# Designing a minibinder against a CIA30 family protein

The target was a CIA30 family protein from Rhodobacterales.

Target sequence: MQSITAFTWRYAADTVMGGVSTGRGWVEDGVLRLQGTVSTANNGGFIQIRADLPHGLSGDAVHLRVRGNGERYFVHLRSIHSTRPWLSYRAGFDTGPEWAEVTLPLGAFSPSRDPLPAQIRAEDVRSIGIVAYGRDHDADVRVSHIGV

Starting binder sequence: MKITKFKRESDGDSASVFLEIEYDGETYYTRLFALDYDEDTNTYYLYFAVSKDEDDSSFLDGFDFKVEGLDVGDPDVLKDLVLELFEIWLEKQ

Modelled complex:
């Protein structure tokens, strides 16, 4: 597993197209933080933080060292086949108040839509995102290490 | 041509606006997606898509582009932009 400081992280929210979620994504003291309020108003409903993975994954799973506020979060992977904005592979994970390791095998990721291949290949991955979405809730998740 | 529907959409990967446009007796289904926003330059990186029906699995064509200073909160600004993009797409047909 690598420290999250090995990656360049960028925050985004549904406000980029008129949603009203609020939040921040940043790195502090070697910890990636995604924090805010997810709102589905104006047909929005997400905040996220994402990094490019120009050389893909080195293994057959995404590994995270995480803690959070008890909410469920998602990893979104985009691949060389994600030629349209709505195409990604997705898998969820739960959080608790203490640091824990989470393993998300690539086989557990579901493609969002056709025409994505049913299974994502490690070498084809090009970005990874940590996402809070889908309902009104407070987001507070921290990541110290990722295995990609 | 005339816009007959406008709505905002999101799915955790992206946020978009969906528009139905009537032109020459037919209805076209369009979306404008936000791919990225650079706050230092106030630049939106966008993707315009046209589909055969409301279901995005019926995708026909699309292209990316960028715009500085776009007021994404104003539906009329977005409608005007989409009509311009739709005209560009029509000229290619």
């Amino acid at each position: 597993m690598q420290s999250i400081t090995a990656f360049t992280w960028r925050y985004a929210a549904d406000t980029v197209m008129g949603g009203v979620s609020t939040g921040r994504g940043w790195v502090e003291d070697g910890v990636l933080r995604l924090q805010g309020t997810v709102s589905t108003a104006n047909n929005g409903g997400f905040i996220q933080i994402r990094a490019d993975l120009p050389h893909g994954l080195s293994g057959d799973a995404v590994h995270l060292r995480v803690r959070g506020n008890g909410e469920r979060y998602f990893v979104h992977l985009r691949s060389i086949h994600s030629t349209r904005p709505w195409l990604s592979y997705r898998a969820g994970f739960d959080t608790g108040p203490e640091w824990a390791e989470v393993t998300l095998p690539l086989g557990a990721f579901s493609p969002s839509r056709d025409p994505l291949p049913a299974q994502i290949r490690a070498e084809d991955v090009r970005s990874i995102g940590i996402v809070a979405y889908g309902r009104d809730h407070d987001a507070d998740v921290r990541v110290s290490h990722i295995g990609v | 041509m005339k816009i007959t529907k406008f709505k905002r959409e999101s799915d955790g990967d992206s946020a978009s606006v969906f528009l139905e446009i009537e032109y020459d007796g037919e209805t076209y289904y369009t979306r404008l997606f936000a791919l990225d926003y650079d706050e230092d330059t106030n630049t939106y990186y966008l993707y315009f898509a046209v589909s055969k029906d409301e279901d995005d699995s019926s995708f026909l064509d699309g292209f990316d582009f960028k715009v500085e200073g776009l007021d994404v909160g104003d539906p009329d600004v977005l409608k005007d932009l989409v009509l311009e993009l739709f005209e560009i797409w029509l000229e290619k047909q």

None of these binders was made or tested, so every structure and outcome here was computed rather than measured.

## Isoleucine in place of Ala34, glutamate in place of Asp36

The first candidate carried isoleucine in place of Ala34 and glutamate in place of Asp36, and the predicted verdict was strongly detrimental. On the binder's third strand, Ala34 had rested against target Val16 and Met17, while Asp36 had formed a salt bridge with target Arg10. The altered binder could not be placed reliably on the target. The branched isoleucine may have needed too much room, though the longer acid could also have contributed. The starting design remained the running best.

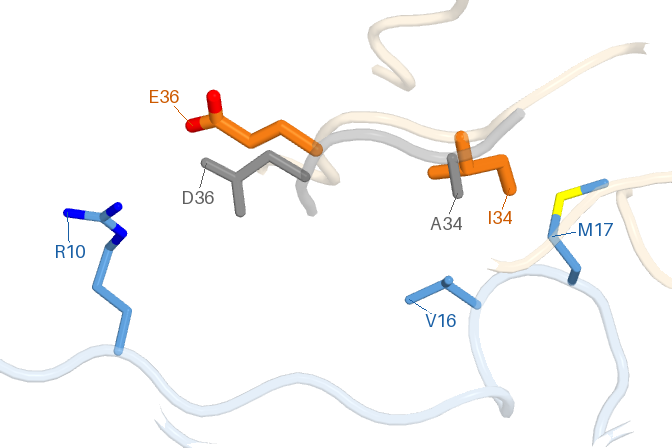
Isoleucine in place of Ala34 and glutamate in place of Asp36, with old side chains gray, new ones orange, and target Arg10, Val16 and Met17 blue. Each close-up shows one of several predicted models, with close polar atoms joined by dashes; the text counts only contacts that most of the models share.

## Asparagine in place of Asp11, phenylalanine in place of Tyr44, glutamine in place of Leu46

The binder with asparagine in place of Asp11, phenylalanine in place of Tyr44 and glutamine in place of Leu46 was predicted to roughly match the running best. On the first strand, neutral Asn11 traded salt bridges with target Arg90 and Arg113 for a hydrogen bond to Arg90. On the fourth, position 44 eased away from target Val16, and position 46 stayed marginal. Binder Asp13 gained a salt bridge with target Arg78, perhaps offsetting the losses. None of the substitutions was kept.

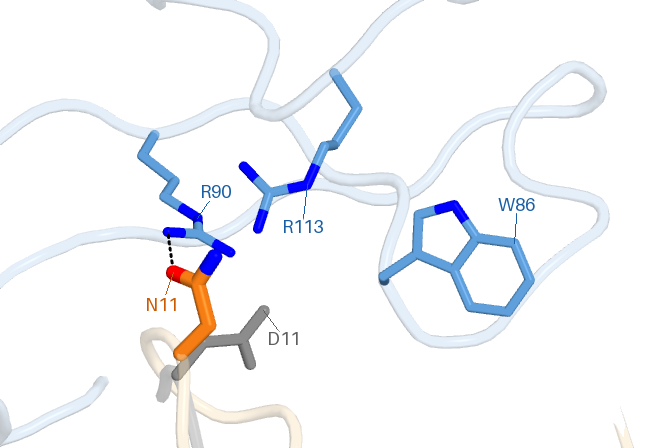
Asparagine in place of Asp11, with target Trp86, Arg90 and Arg113.

## Lysine in place of Glu9, valine in place of Ala15, glutamate in place of Leu90

With lysine in place of Glu9, valine in place of Ala15 and glutamate in place of Leu90, the modelled association seemed to deteriorate. Val15, on the second strand, kept alanine's contacts with target Asp14, Met17 and Phe46. Position 9 still only grazed target Asn43, and position 90, in the helix, made no lasting contact. Binder Arg8 and Ser10 each lost a hydrogen bond to target Asn43, so the first strand may have shifted. The candidate was dropped.

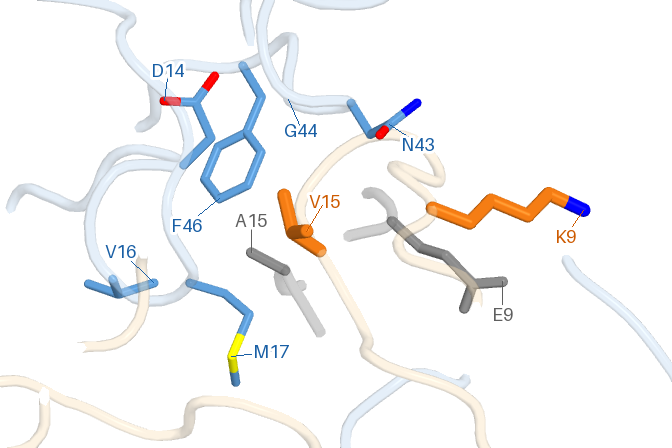
Valine in place of Ala15 and lysine in place of Glu9, with target Asp14, Met17, Asn43 and Phe46.

## Valine in place of Arg8

For valine in place of Arg8, the computed verdict was severely detrimental. From the first strand, arginine had hydrogen-bonded to the backbone of target Met17, leaned on target Asn42, and used its own backbone to bond with target Asn43. With valine, no dependable complex emerged. A short hydrocarbon has neither arginine's reach nor its side-chain hydrogen bond donors, which probably explained the loss. Arg8 stayed.

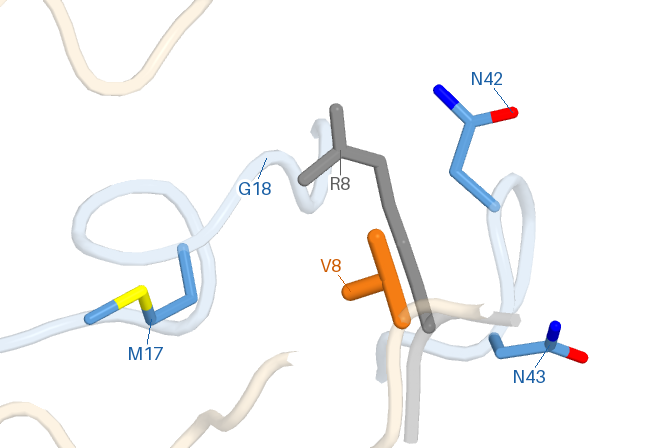
Valine in place of Arg8, with target Met17, Gly18, Asn42 and Asn43.

## Serine in place of Gly12, valine in place of Ser16

The binder with serine in place of Gly12 and valine in place of Ser16 was predicted to fall far short of the running best. Gly12, in a loop, had made a backbone hydrogen bond to target Gln48, while Ser16, on the second strand, had only brushed target Met17. The candidate found no convincing placement and was discarded. Glycine permits backbone shapes that other residues resist, so the loop may have needed it, although neither substitution was tried alone.

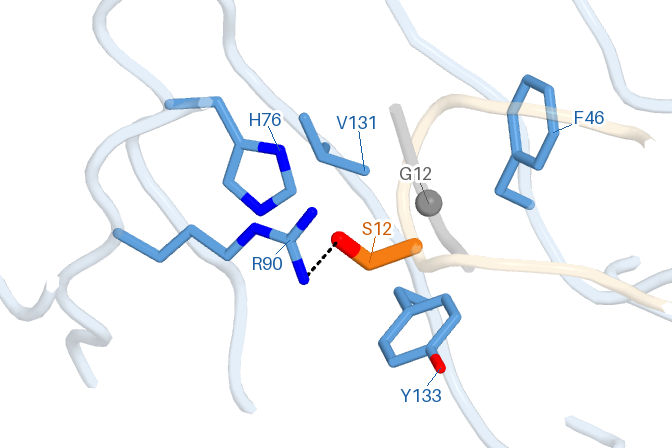
Serine in place of Gly12, with target Phe46, His76, Arg90, Val131 and Tyr133.

## Glycine in place of Ala34

With glycine in place of Ala34, the predicted association seemed to improve greatly. Removing the methyl group left only a faint touch on target Val16 and Met17, and binder Ala15 lost its contact with target Phe46. Lost contacts hardly explained a gain. One reading was that this stretch of the third strand had been crowded, which also fitted the poor result of the candidate containing isoleucine. The Gly34 binder became the running best.

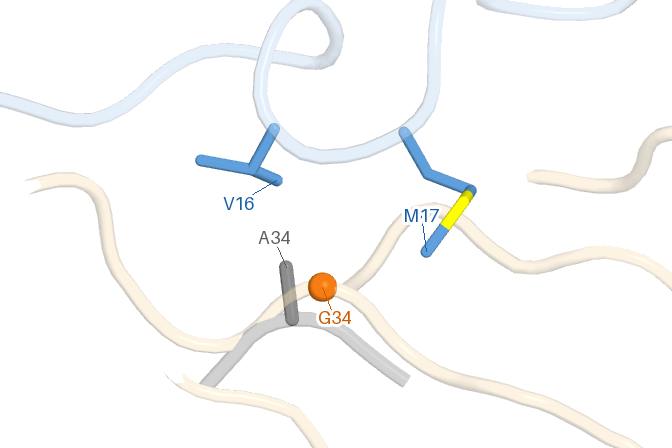
Glycine in place of Ala34, with target Val16 and Met17.

## Glutamine in place of Glu9, tyrosine in place of Leu78

Next came glutamine in place of Glu9 and tyrosine in place of Leu78, and the predicted effect was detrimental. Position 9 remained peripheral. From the helix, Tyr78 kept leucine's contact with target Met17 and added a hydrogen bond to its backbone. But binder Ser10 and Gly12 lost hydrogen bonds to target Gly44 and Gln48, respectively. Accommodating the larger ring may have cost more than its new bond returned. Neither substitution went forward.

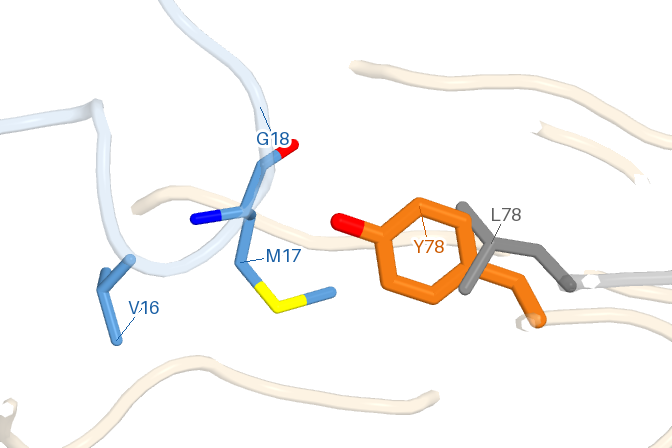
Tyrosine in place of Leu78, with target Val16, Met17 and Gly18.

## Threonine in place of Ser10 and Ser14, glutamate in place of Ser57

The binder with threonine in place of both Ser10 and Ser14, and glutamate in place of Ser57, was predicted to outbind the running best. Thr10 gave up some of serine's hydrogen bonding, but still bonded to the backbone of target Asn43 and now lay against target Phe46 as well as Gly44. Thr14 only skimmed the target, and Glu57, in a loop, had no lasting contact.

Binder Asp13 also settled against target Phe46, Gln48 and Val131. Closer packing, perhaps helped by threonine's extra methyl group, may have outweighed the lost bonds, but no single substitution could be credited. All three entered the running best.

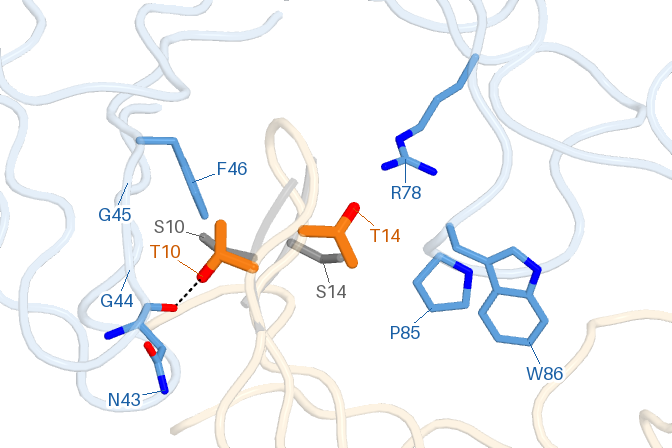
Threonine in place of Ser10 and Ser14, with target Asn43, Gly44, Phe46, Pro85 and Trp86.

## Alanine in place of Leu78

The variant with alanine in place of Leu78 drew a strongly detrimental prediction. Alanine no longer reached target Met17 from the helix. Binder Arg8 also lost its hydrogen bond to that residue's backbone, although binder Ala15 gained contact with the methionine. Taken with the tyrosine candidate, this suggested that a medium-sized hydrophobic side chain suited the position. Leu78 was retained.

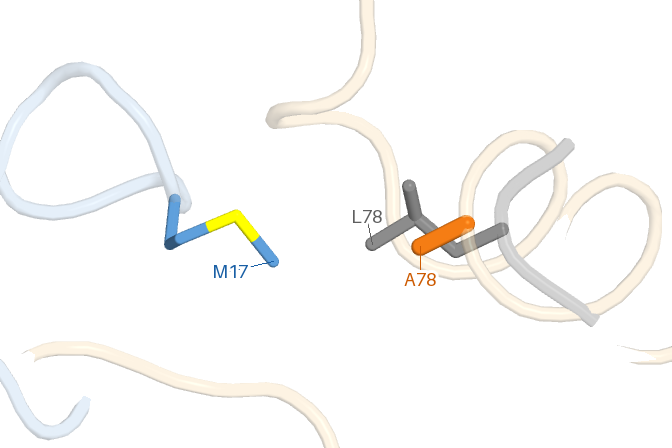
Alanine in place of Leu78, with target Met17.

## Serine in place of Thr10, alanine in place of Gly34

The binder with serine in place of Thr10 and alanine in place of Gly34 was expected to underperform the running best by a wide margin. Both substitutions restored starting residues. Ser10 recovered its hydrogen bonds with target Asn43 and Gly44, and Ala34 again pressed on target Val16 and Met17, while binder Asp13 lost its recently gained packing. Given glycine's earlier effect alone, the returning alanine was the likelier cause. Thr10 and Gly34 stayed.

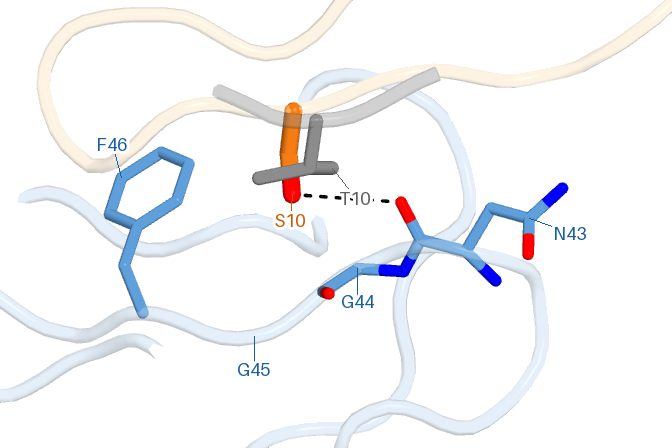
Serine in place of Thr10, with target Asn43, Gly44, Gly45 and Phe46.

## Asparagine in place of Val17, tyrosine in place of Asp36, phenylalanine in place of Tyr47

With asparagine in place of Val17, tyrosine in place of Asp36 and phenylalanine in place of Tyr47, the computed association seemed to deteriorate sharply. Asn17, on the second strand, still met target Met17, but offered a polar amide to a greasy side chain. Tyr36 lay against target Arg10 without the salt bridge, and Phe47, on the fourth strand, preserved the contact with target Pro85. The polarity mismatch and the lost charge pair were both plausible causes. The running best was unchanged.

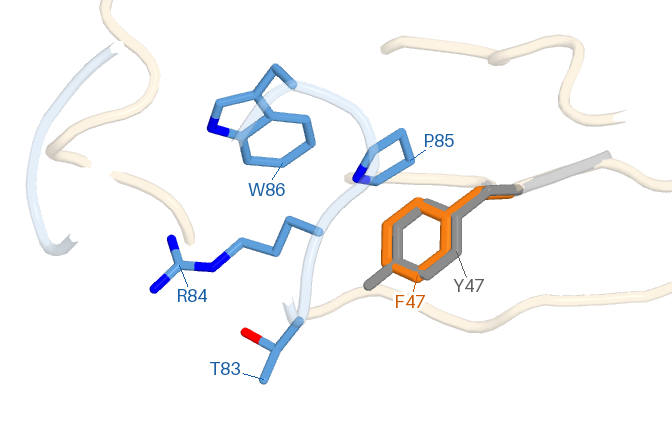
Phenylalanine in place of Tyr47, with target Thr83, Arg84, Pro85 and Trp86.

## Leucine in place of Ser58, asparagine in place of Gly73

For leucine in place of Ser58 together with asparagine in place of Gly73, the predicted verdict was beneficial. Neither loop position had held a steady contact, and afterward only Asn73 brushed the target, at Gly18. Elsewhere, binder Ala15 gained contact with target Asp14, and target Arg113 exchanged a salt bridge with binder Asp56 for a hydrogen bond to the backbone of binder Asp55. These shifts gave no clear explanation. Both substitutions joined the running best.

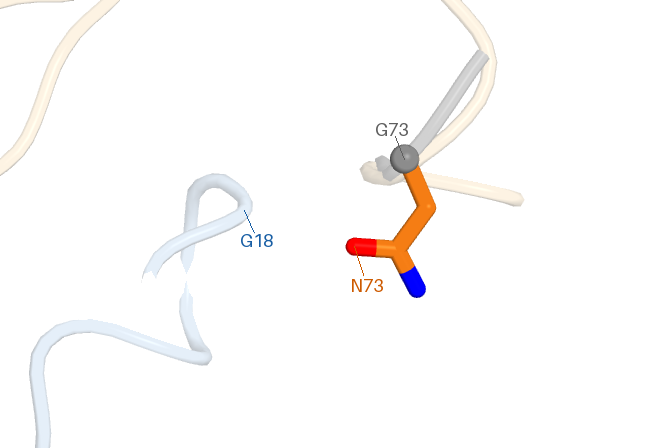
Asparagine in place of Gly73, with target Gly18.

## Phenylalanine in place of Asp11, glutamate in place of Val72, aspartate in place of Asn73

The binder with phenylalanine in place of Asp11, glutamate in place of Val72 and aspartate in place of Asn73 trailed far behind the running best in predicted binding. Phe11 reached target Trp86, but the salt bridge to target Arg90 gave way to a backbone hydrogen bond. Glu72 put a charge against target Met17 where valine had been, and Asp73 stayed barely in reach of target Gly18. Since the Asn11 candidate had tolerated losing that bridge, ring bulk or charge beside the methionine seemed likelier causes. Nothing was kept.

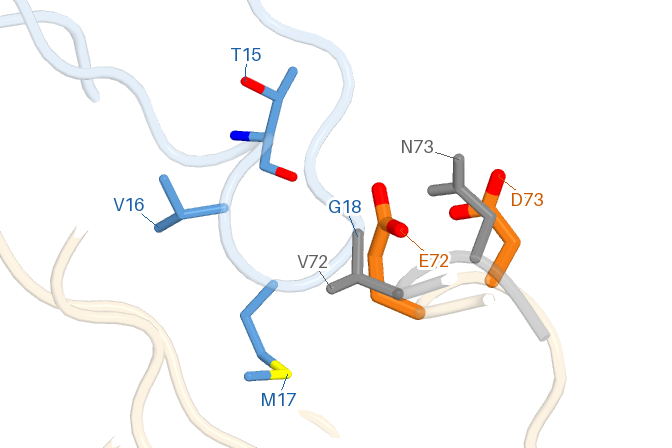
Glutamate in place of Val72 and aspartate in place of Asn73, with target Thr15, Val16, Met17 and Gly18.

## Valine in place of Gly12, proline in place of Ser16

With valine in place of Gly12 and proline in place of Ser16, the modelled association seemed to weaken greatly. Position 12 lost its light contacts around target Phe46 and His76 and grazed target Ser112 and Arg113 instead, while Pro16 lost touch with target Met17. Binder Arg8 and Thr10 both lost hydrogen bonds to target Asn43. Valine may have distorted the loop, or proline, which lacks a backbone amide hydrogen, may have disrupted the strand. Both were set aside.

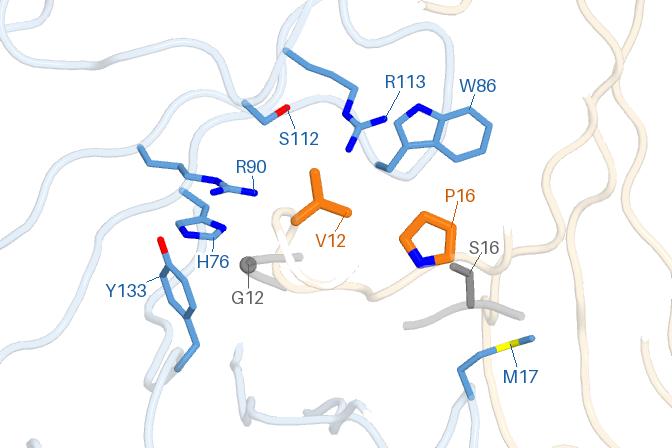
Valine in place of Gly12 and proline in place of Ser16, with target Met17, His76, Arg90, Ser112 and Arg113.

## Phenylalanine in place of Ala15

With phenylalanine in place of Ala15, the predicted association seemed to become much poorer. Alanine had tucked against target Asp14, whereas phenylalanine found no stable partner, and binder Thr10 lost its bond to the backbone of target Asn43. The ring probably did not fit, a reading consistent with the milder setback of the candidate carrying valine here. Ala15 remained.

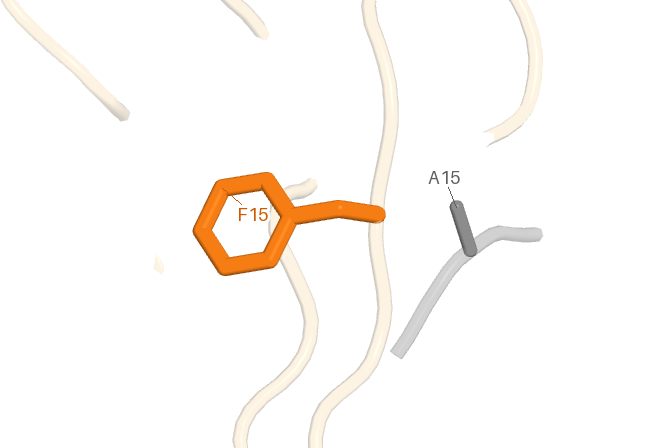
Phenylalanine in place of Ala15, with the old binder laid onto the new pose and no target residue close enough to draw.

## Phenylalanine in place of Leu35, glutamate in place of Asp56, tyrosine in place of Phe59

This candidate combined phenylalanine in place of Leu35, glutamate in place of Asp56 and tyrosine in place of Phe59, and the computed verdict was detrimental. On the third strand, position 35 lost its hold on target Pro85. Loop positions 56 and 59 both lost contact with target Trp86, though Tyr59 still lay against target Arg84. Each side chain had grown, and together they may have spoiled the fit around this target loop. None was adopted.

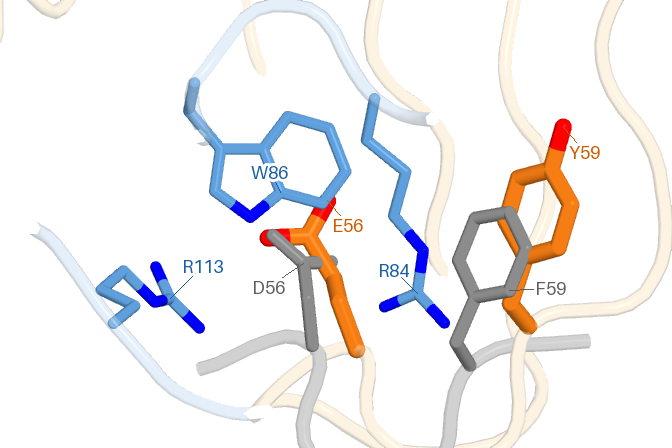
Glutamate in place of Asp56 and tyrosine in place of Phe59, with target Arg84, Trp86 and Arg113.

## The final design and what the predictions favored

The overall best carried Thr10, Thr14, Gly34, Glu57, Leu58 and Asn73. It was predicted to bind far better than the starting design, and its interface was modelled with confidence.

Final binder sequence: MKITKFKRETDGDTASVFLEIEYDGETYYTRLFGLDYDEDTNTYYLYFAVSKDEDDELFLDGFDFKVEGLDVNDPDVLKDLVLELFEIWLEKQ

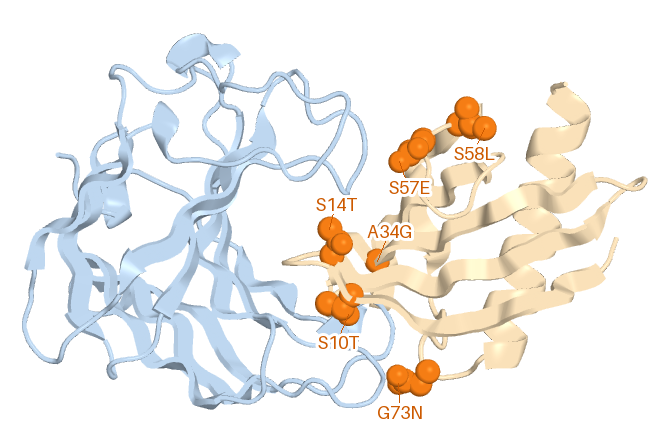
The whole final complex, with the target pale blue, the binder pale orange, and side chains that differ from the start as orange spheres.

So what did this target want? Around target Val16 and Met17, the predictions favored a hydrophobic lining with room to spare. Binder Val17, Leu32, Tyr44, Val72 and Leu78 supplied the lining, while glycine at 34 and alanine at 15 apparently left the space. A second, largely nonpolar patch, including binder Phe33, Leu35, Tyr47, Ala49 and Phe59, covered the target loop from Arg84 to Trp86.

For polar contacts, the predictions favored arginine at binder position 8, reaching the backbone of target Met17, and a small hydroxyl-bearing residue at 10, threonine in the best design, beside target Asn43. Acids faced the target's arginines: binder Asp13 paired with Arg50 and Arg78, binder Asp36 with Arg10, and binder Asp11, seemingly less essential, with Arg90. Asp13 was never varied, so its role rested on contacts alone.

The clearest things to avoid, each predicted from a lone substitution, were valine at binder position 8, phenylalanine at 15, and alanine at 34 or 78. Combined substitutions argued more tentatively against polar or charged residues at binder positions 17 and 72, against replacing Gly12 and Ser16, and against enlarging the side chains facing target Pro85 and Trp86.